The binder covered a surface formed by the N-terminal strands, adjoining loops and neighbouring helices of the target, a bacterial GNAT-domain toxin from a toxin-antitoxin system. It was a nanobody, gripping mainly through CDR2, with CDR3 at the edge of the site.

Target sequence: MIVAENEQGALAAFMGIEGQKLEMLFISPEERERGLERKLFQYGMEKFAVNTLGVNEQNPQANGFYEHMGFQVFKRTDHDEQGNPYPILYMRPV

Starting nanobody: QVQLVESGGGLVQVGGSLRLSCVVSGSQGMTQSKGWYRQAPGKRREMVADIMSAPFNIYAGSVKGRFTISRDNAKKTSYLQMNNVKPEDTGVYYCRLRQQFEYWGQGTQVTVSS

Structure prediction before any mutation:
Amino acid sequence: MIVAENEQGALAAFMGIEGQKLEMLFISPEERERGLERKLFQYGMEKFAVNTLGVNEQNPQANGFYEHMGFQVFKRTDHDEQGNPYPILYMRPV
Amino acid sequence: QVQLVESGGGLVQVGGSLRLSCVVSGSQGMTQSKGWYRQAPGKRREMVADIMSAPFNIYAGSVKGRFTISRDNAKKTSYLQMNNVKPEDTGVYYCRLRQQFEYWGQGTQVTVSS
């Protein structure tokens, strides 16, 4: 897990990576609209070689963000990894 | 010539504190150490703290709340404040500078004893 702090030392974001897969990316509400998502995701790509991720198909804003970052869907499943009936789109760089 | 010199390592008791310094010389105004890494015997070098872009600092989850990275631009010095140290913090600590080439210091040993 990687933690980002703002200049006051407060939690700004965290990013979970397993191997080369992004498992989570959270930005605190106070830090949104500052470009932190893009900067942190790029850090994950550059430093941890992140090259895959999964997003819930029912979350089109997340899909749009990763497509803007140069990722594309390459696989879809009907259930998430916990077996719940939530379809997952798996994405990787173009 | 760019040179990085770490200092401040040594023996520290569990729960204690230590402050590491990294001085960059031979590069003016545009270059400072951005990150601290550590390597325990038999393990890979791992990121401990890094400056991603102002104003955000990044930490390994294992050191969050215990370690703080900072800089003094006038002295071209990067600091790692280590608080509440644990045995797993033992290792050689390196500062890193990335430009056209990647530069590392020689490292400073930190040993946490009970």

Residues were numbered sequentially along each chain, without an antibody numbering scheme. All structures and binding outcomes were computed, and none was measured. Each round made substitutions in the baseline, the best nanobody so far.

## Round 1

S53G and Y59F changed CDR2, and R96I changed CDR3. Ser53 had touched the target's Lys39, Tyr59 had paired backbones with Val3 and rested on Glu5, and Arg96 had sat near the like-charged Lys47.

Binding-wise, the variant was predicted to be essentially unchanged, and the baseline stayed. Gly53 and Ile96 made no steady contacts, while Phe59 kept both of tyrosine's, suggesting that the hydroxyl was dispensable.

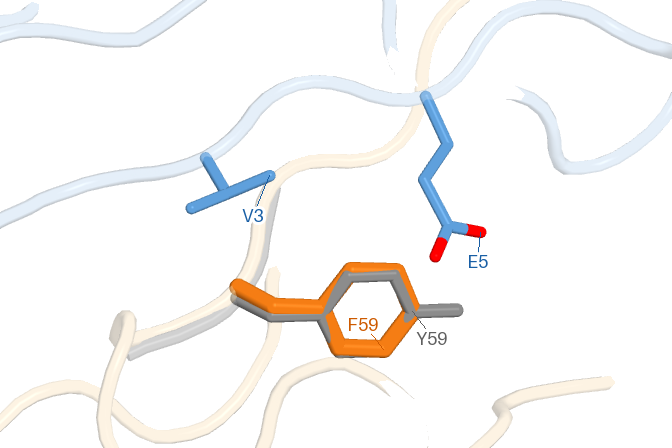
Y59F beside target Val3 and Glu5, with the old side chain gray, the new one orange and target residues blue. Dashes in these pictures mark polar contacts in a single prediction; the discussion ignores those that don't recur across predictions.

## Round 2

F56M and Y59W replaced Phe56, which lay against the target's Asn6, Ala12 and Leu36, and Tyr59, which ran alongside Val3 and Glu5.

The pair was predicted to leave the nanobody far less able to bind. No reliable pose emerged, so the contacts offered no explanation. Losing a rigid ring at 56 or adding bulk at 59 could have been responsible.

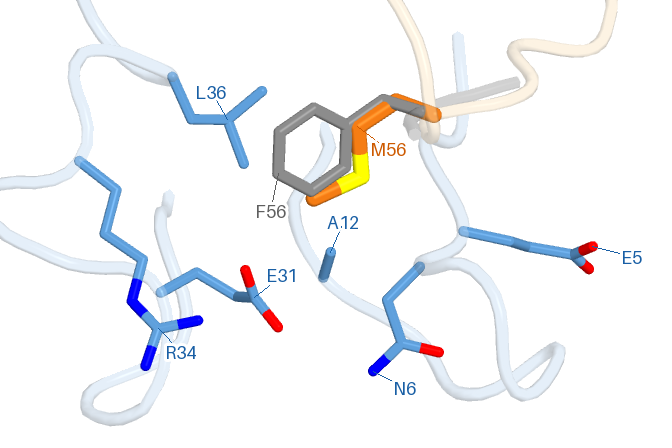
F56M with target Asn6, Ala12, Glu31 and Leu36.

## Round 3

D50L and S53G removed two polar CDR2 side chains. Asp50 had touched and hydrogen-bonded to the target's Tyr43, and Ser53 had met Lys39.

The modelled complex held about as tightly as the baseline, which was retained. Leu50 lay against Tyr43 without the hydrogen bond, and Gly53 only grazed Lys39. Nonpolar contact may have compensated, including new packing of binder Met47 on target Ile2 and binder Ile58 on target Ala4.

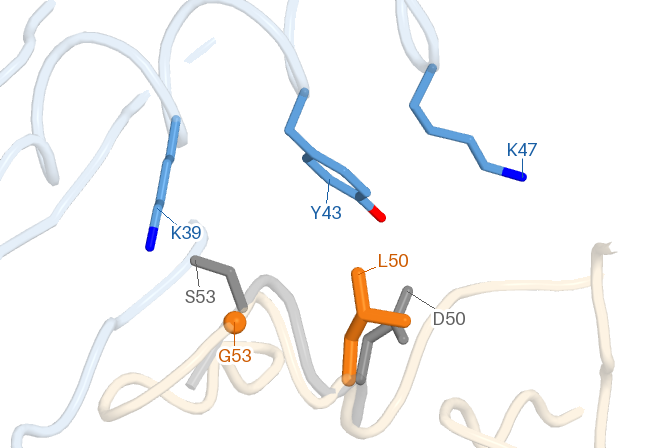
D50L and S53G with target Lys39, Tyr43 and Lys47.

## Round 4

F56Y added a hydroxyl to the ring touching target Asn6, Ala12 and Leu36. N57D altered its neighbour, whose backbone bonded to Glu5.

Predicted binding was about the same, and neither substitution was kept. Tyr56 preserved the ring's contacts and added a hydrogen bond to target Glu31, while Asp57 retained the backbone bond. An acid placed near Glu5 may have offset any gain.

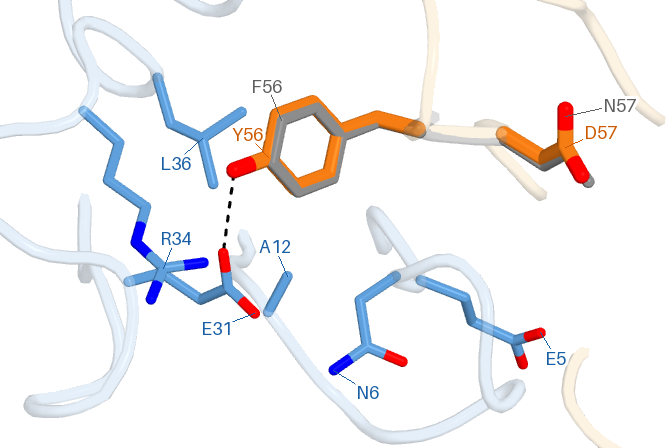
F56Y and N57D with target Glu5, Asn6, Glu31 and Leu36.

## Round 5

D50E lengthened the acid bonded to target Tyr43, S53K put a positive charge where serine had touched Lys39, and F56L removed the ring against Asn6, Ala12 and Leu36.

The variant was expected to be less able to bind. Glu50 kept its hydrogen bond, but Lys53 found no steady partner, Leu56 missed Ala12, and binder Met52 lost Tyr43. Thinner packing and repulsion from Lys39 were both plausible causes.

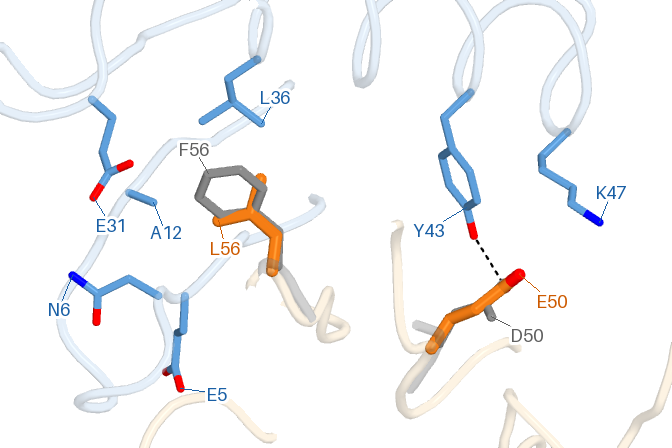
F56L and D50E with target Asn6, Ala12, Leu36 and Tyr43.

## Round 6

P55I replaced the CDR2 proline resting on target Glu7, and R98Q neutralized a CDR3 arginine near Lys47.

The complex was computed to be about as tight as the baseline, which stood. Ile55 added a backbone hydrogen bond with Glu7, and Gln98 merely brushed Lys47. Binder Met52 lost Tyr43, perhaps cancelling any benefit.

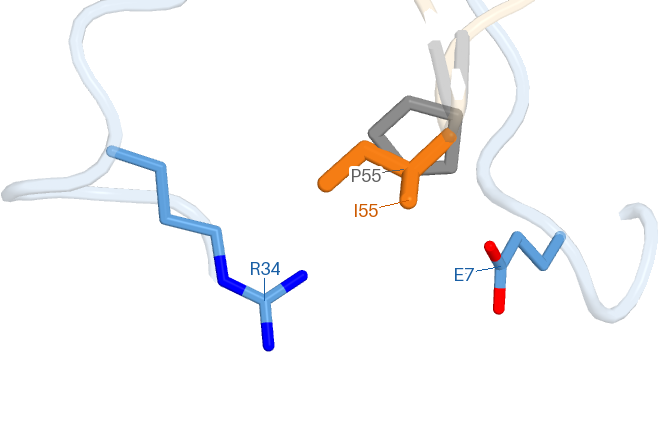
P55I with target Glu7 and Arg34.

## Round 7

M52D, P55Q and F56Q made three nonpolar CDR2 residues polar. Met52 had covered the target's Lys39, Leu40 and Tyr43, Pro55 had touched Glu7, and Phe56 had met Asn6, Ala12 and Leu36.

Predicted binding was severely impaired, with no dependable pose. Polar groups probably suited the patch around target Leu36 and Leu40 poorly, though no single substitution could be blamed.

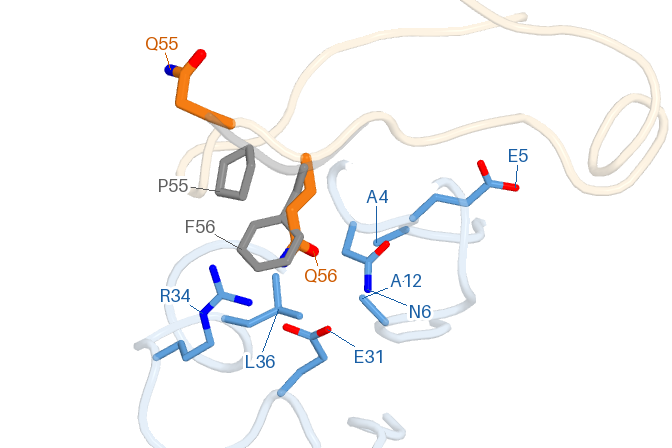
F56Q and P55Q laid onto the earlier design's pose, with target Asn6, Ala12 and Leu36.

## Round 8

M52L changed the residue on target Lys39, Leu40 and Tyr43, N57K changed the backbone partner of Glu5, and R98D reversed the charge near Lys47.

The variant was predicted to be better able to bind and became the baseline. Asp98 formed a salt bridge with Lys47, while Leu52 and Lys57 preserved their predecessors' contacts. Binder Met47, Phe56 and Ile58 also picked up target Ile2, Arg34 and Ala4, respectively. Turning repulsion into attraction was a likely contributor, but the substitutions were not separated.

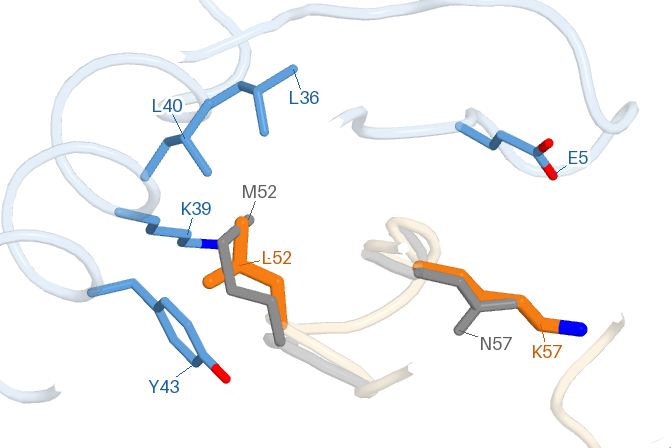
M52L and N57K with target Glu5, Lys39, Leu40 and Tyr43.

## Round 9

L52F enlarged the residue on target Lys39, Leu40 and Tyr43. S53G removed a serine now hydrogen-bonded to Lys39, and F56V shrank the side chain against Asn6, Ala12, Arg34 and Leu36.

The modelled complex was looser than the baseline. Phe52 additionally reached Leu36, but Gly53 lost contact and Val56 only skimmed the surface. Extra bulk at 52 apparently could not make up for those losses.

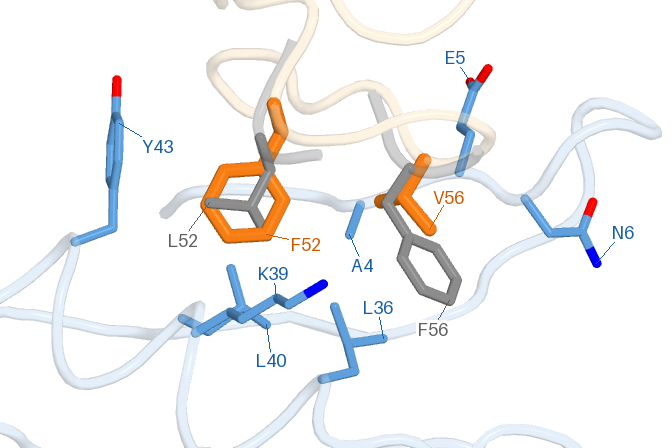
L52F and F56V with target Asn6, Leu36, Leu40 and Tyr43.

## Round 10

L52A shortened the leucine on target Lys39, Leu40 and Tyr43, S53M replaced the serine bonded to Lys39, and Y59N removed the ring beside Val3 and Glu5.

Binding-wise, the prediction was that the variant was impaired. Ala52 lost its contacts, although Met53 took them over. Asn59 kept the Val3 backbone bond but left Glu5, and binder Ile58 lost Ile2, so weaker packing along the target's strand may have mattered.

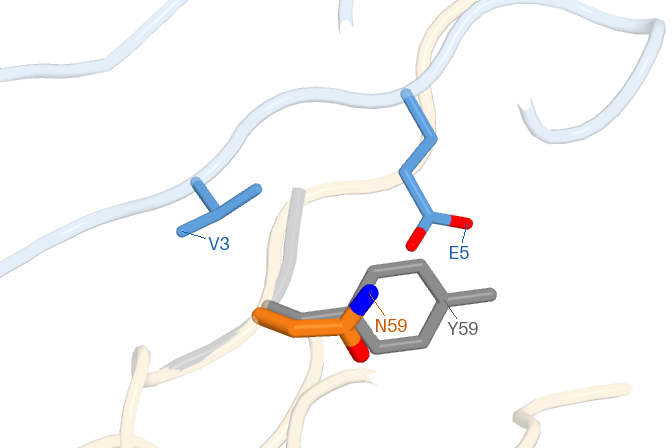
Y59N with target Val3 and Glu5.

## Round 11

S53P, P55N and I58L changed the residues that had met, respectively, target Lys39, Glu7, and the cluster of Ile2, Ala4 and Tyr43.

The variant was expected to bind about equally well, so the baseline remained. Leu58 kept isoleucine's partners and added Leu40, while Pro53 and Asn55 made only glancing contacts and binder Leu52 lost Lys39. Gains and losses may have balanced.

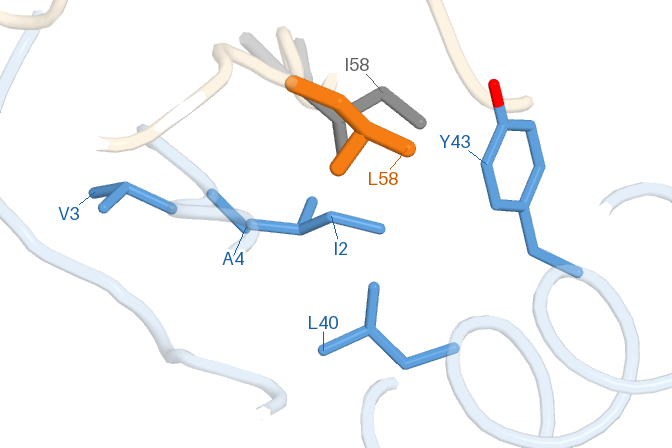
I58L with target Ile2, Ala4, Leu40 and Tyr43.

## Round 12

L52Y put a phenol ring in place of the leucine on target Lys39, Leu40 and Tyr43. R96K preserved the positive charge near Lys47.

The complex was predicted to hold less tightly than the baseline. Tyr52 hydrogen-bonded to target Glu46 but kept only Tyr43 of the old partners, and binder Ile58 lost Ile2 and Ala4. Lys96 still faced a like charge. The new hydrogen bond seemed a poor exchange for nonpolar packing.

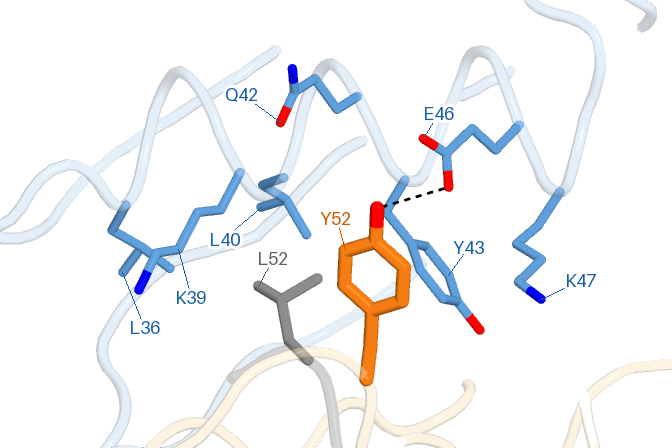
L52Y with target Lys39, Leu40, Tyr43 and Glu46.

## Round 13

P55N replaced the proline on target Glu7, and F56L the ring against Asn6, Ala12, Arg34 and Leu36.

Computed binding was impaired. Asn55 still touched Glu7, but Leu56 kept only Leu36, and binder Leu52 slipped off Lys39 and Leu40. The ring may have helped seat the whole loop.

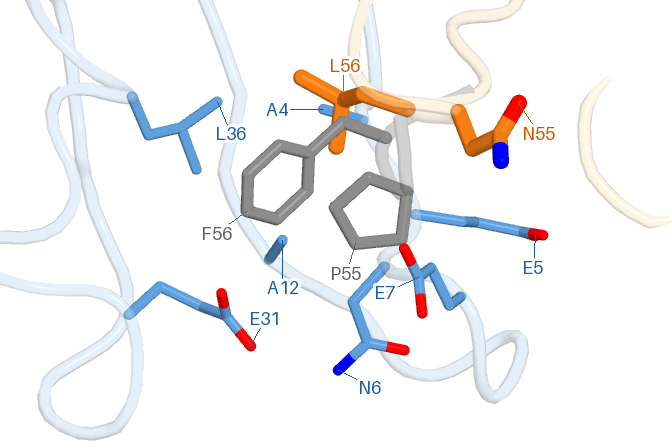
F56L and P55N with target Asn6, Glu7, Ala12 and Leu36.

## Round 14

P55D placed an acid where proline had touched target Glu7. I58Y enlarged the residue on Ile2, Ala4 and Tyr43, and Y59M removed the ring beside Val3 and Glu5.

The variant was predicted to be much less able to bind, and no trustworthy pose was found. Repulsion from Glu7 and crowding at 58 were possibilities, with no contacts to confirm either.

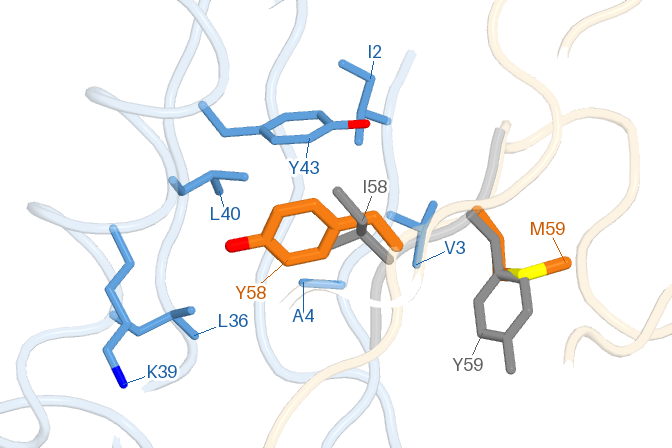
I58Y and Y59M with target Ile2, Val3, Ala4 and Tyr43.

## Round 15

F56Y extended the ring against target Asn6, Ala12, Arg34 and Leu36, and I58L moved the branch point of the side chain on Ile2, Ala4 and Tyr43.

The modelled complex was tighter, and the variant became the baseline. Tyr56 gave up Arg34 but hydrogen-bonded to Glu31, while Leu58 added Leu40. Both had appeared in neutral rounds with other substitutions. Here they probably added contact without disturbing the core, though their shares were unresolved.

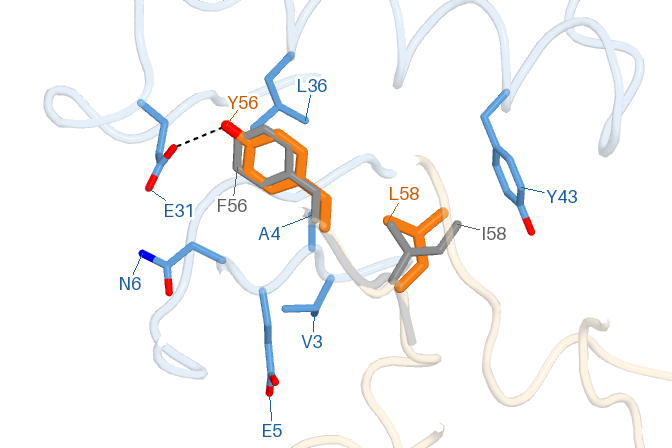
F56Y and I58L with target Ala4, Glu31, Leu36 and Tyr43.

## Round 16

D50R reversed the charge bonded to target Tyr43, L52P replaced the leucine on Lys39, Leu40 and Tyr43, and L58W enlarged the one on Ile2, Ala4, Leu40 and Tyr43.

Predicted binding fell sharply. Arg50 lost the hydrogen bond, Pro52 made no steady contact, and binder Asp98 lost its salt bridge. Trp58 spread onto Leu36 and Lys39, but its wider reach apparently could not repair the damage.

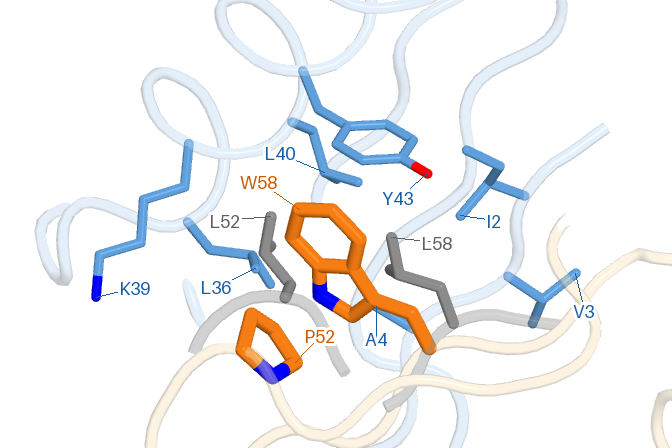
L58W and L52P with target Ile2, Leu36, Leu40 and Tyr43.

## Round 17

A54G trimmed a CDR2 residue with no steady target contact. Y56L replaced the tyrosine that touched Asn6, Ala12 and Leu36 and bonded to Glu31.

The variant was expected to bind less well. Gly54 stayed clear of the target, Leu56 retained only Leu36, and binder Leu52 lost Leu40. The missing ring was the likelier cause, although glycine might also have loosened the loop.

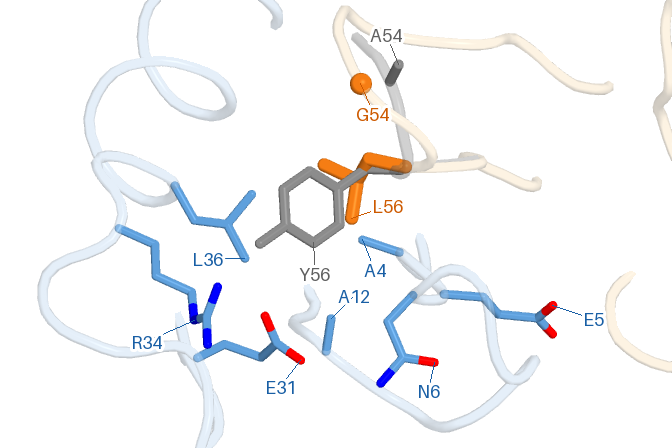
Y56L and A54G with target Asn6, Ala12, Glu31 and Leu36.

## Round 18

Y56L, at the site bordered by target Asn6, Ala12, Glu31 and Leu36, was now paired with Q100G, at a CDR3 position without steady contact.

The computed complex was weaker than the baseline. Leu56 made only faint contacts, and Gly100 none that lasted. The same result with a different partner substitution strengthened the case for an aromatic at 56.

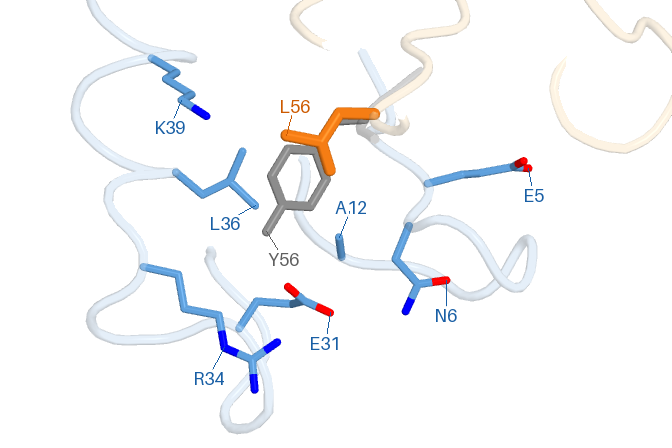
Y56L with target Glu5, Asn6, Leu36 and Lys39.

## Round 19

L52D put an acid in place of the leucine on target Lys39, Leu40 and Tyr43, and P55N replaced the proline on Glu7.

Binding was predicted to be greatly impaired. Asp52 formed a salt bridge with Lys39 but abandoned Leu40 and Tyr43, and binder Ser53 lost its hydrogen bond. Asn55 still touched Glu7 and had been tolerated in round 11, so the lost nonpolar packing at 52 was the likelier cause.

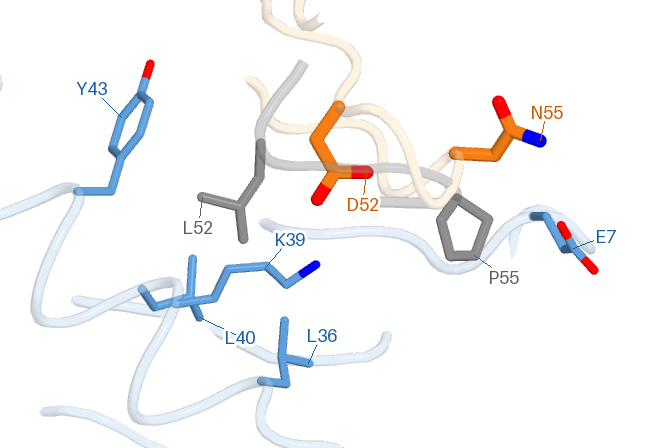
L52D and P55N with target Glu7, Lys39, Leu40 and Tyr43.

## The resulting design

The best design came from round 15 and carried M52L, F56Y, N57K, I58L and R98D. Its interface was modelled with confidence, and it was predicted to bind far better than the starting nanobody.

Final nanobody: QVQLVESGGGLVQVGGSLRLSCVVSGSQGMTQSKGWYRQAPGKRREMVADILSAPYKLYAGSVKGRFTISRDNAKKTSYLQMNNVKPEDTGVYYCRLDQQFEYWGQGTQVTVSS

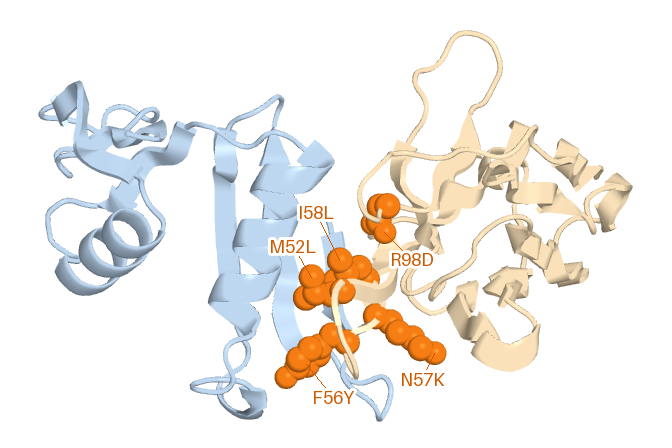
The whole final complex, with the target pale blue, the binder pale orange and side chains that differ from the start as orange spheres.

The predictions favored a CDR2 that paired with the target's N-terminal strand, the backbones of binder residues 57, 59 and 61 bonding to Glu5, Val3 and Met1. Beside this pairing, they favored medium-sized aliphatic side chains at binder positions 52 and 58, with leucines covering target Ile2, Ala4, Leu40 and Tyr43. The clearest preference was for an aromatic at 56 against target Asn6, Ala12 and Leu36, where tyrosine also reached Glu31. An acid at 98 complemented target Lys47, and tyrosine or phenylalanine suited 59.

Binder positions 50, 53 and 55 tolerated some change. Although substitutions were always tested in combination, the predictions argued against nonaromatic residues at 56, against small, charged or aromatic ones at 52, and against large rings at 58. A new hydrogen bond or salt bridge did not appear to repay the loss of central nonpolar packing.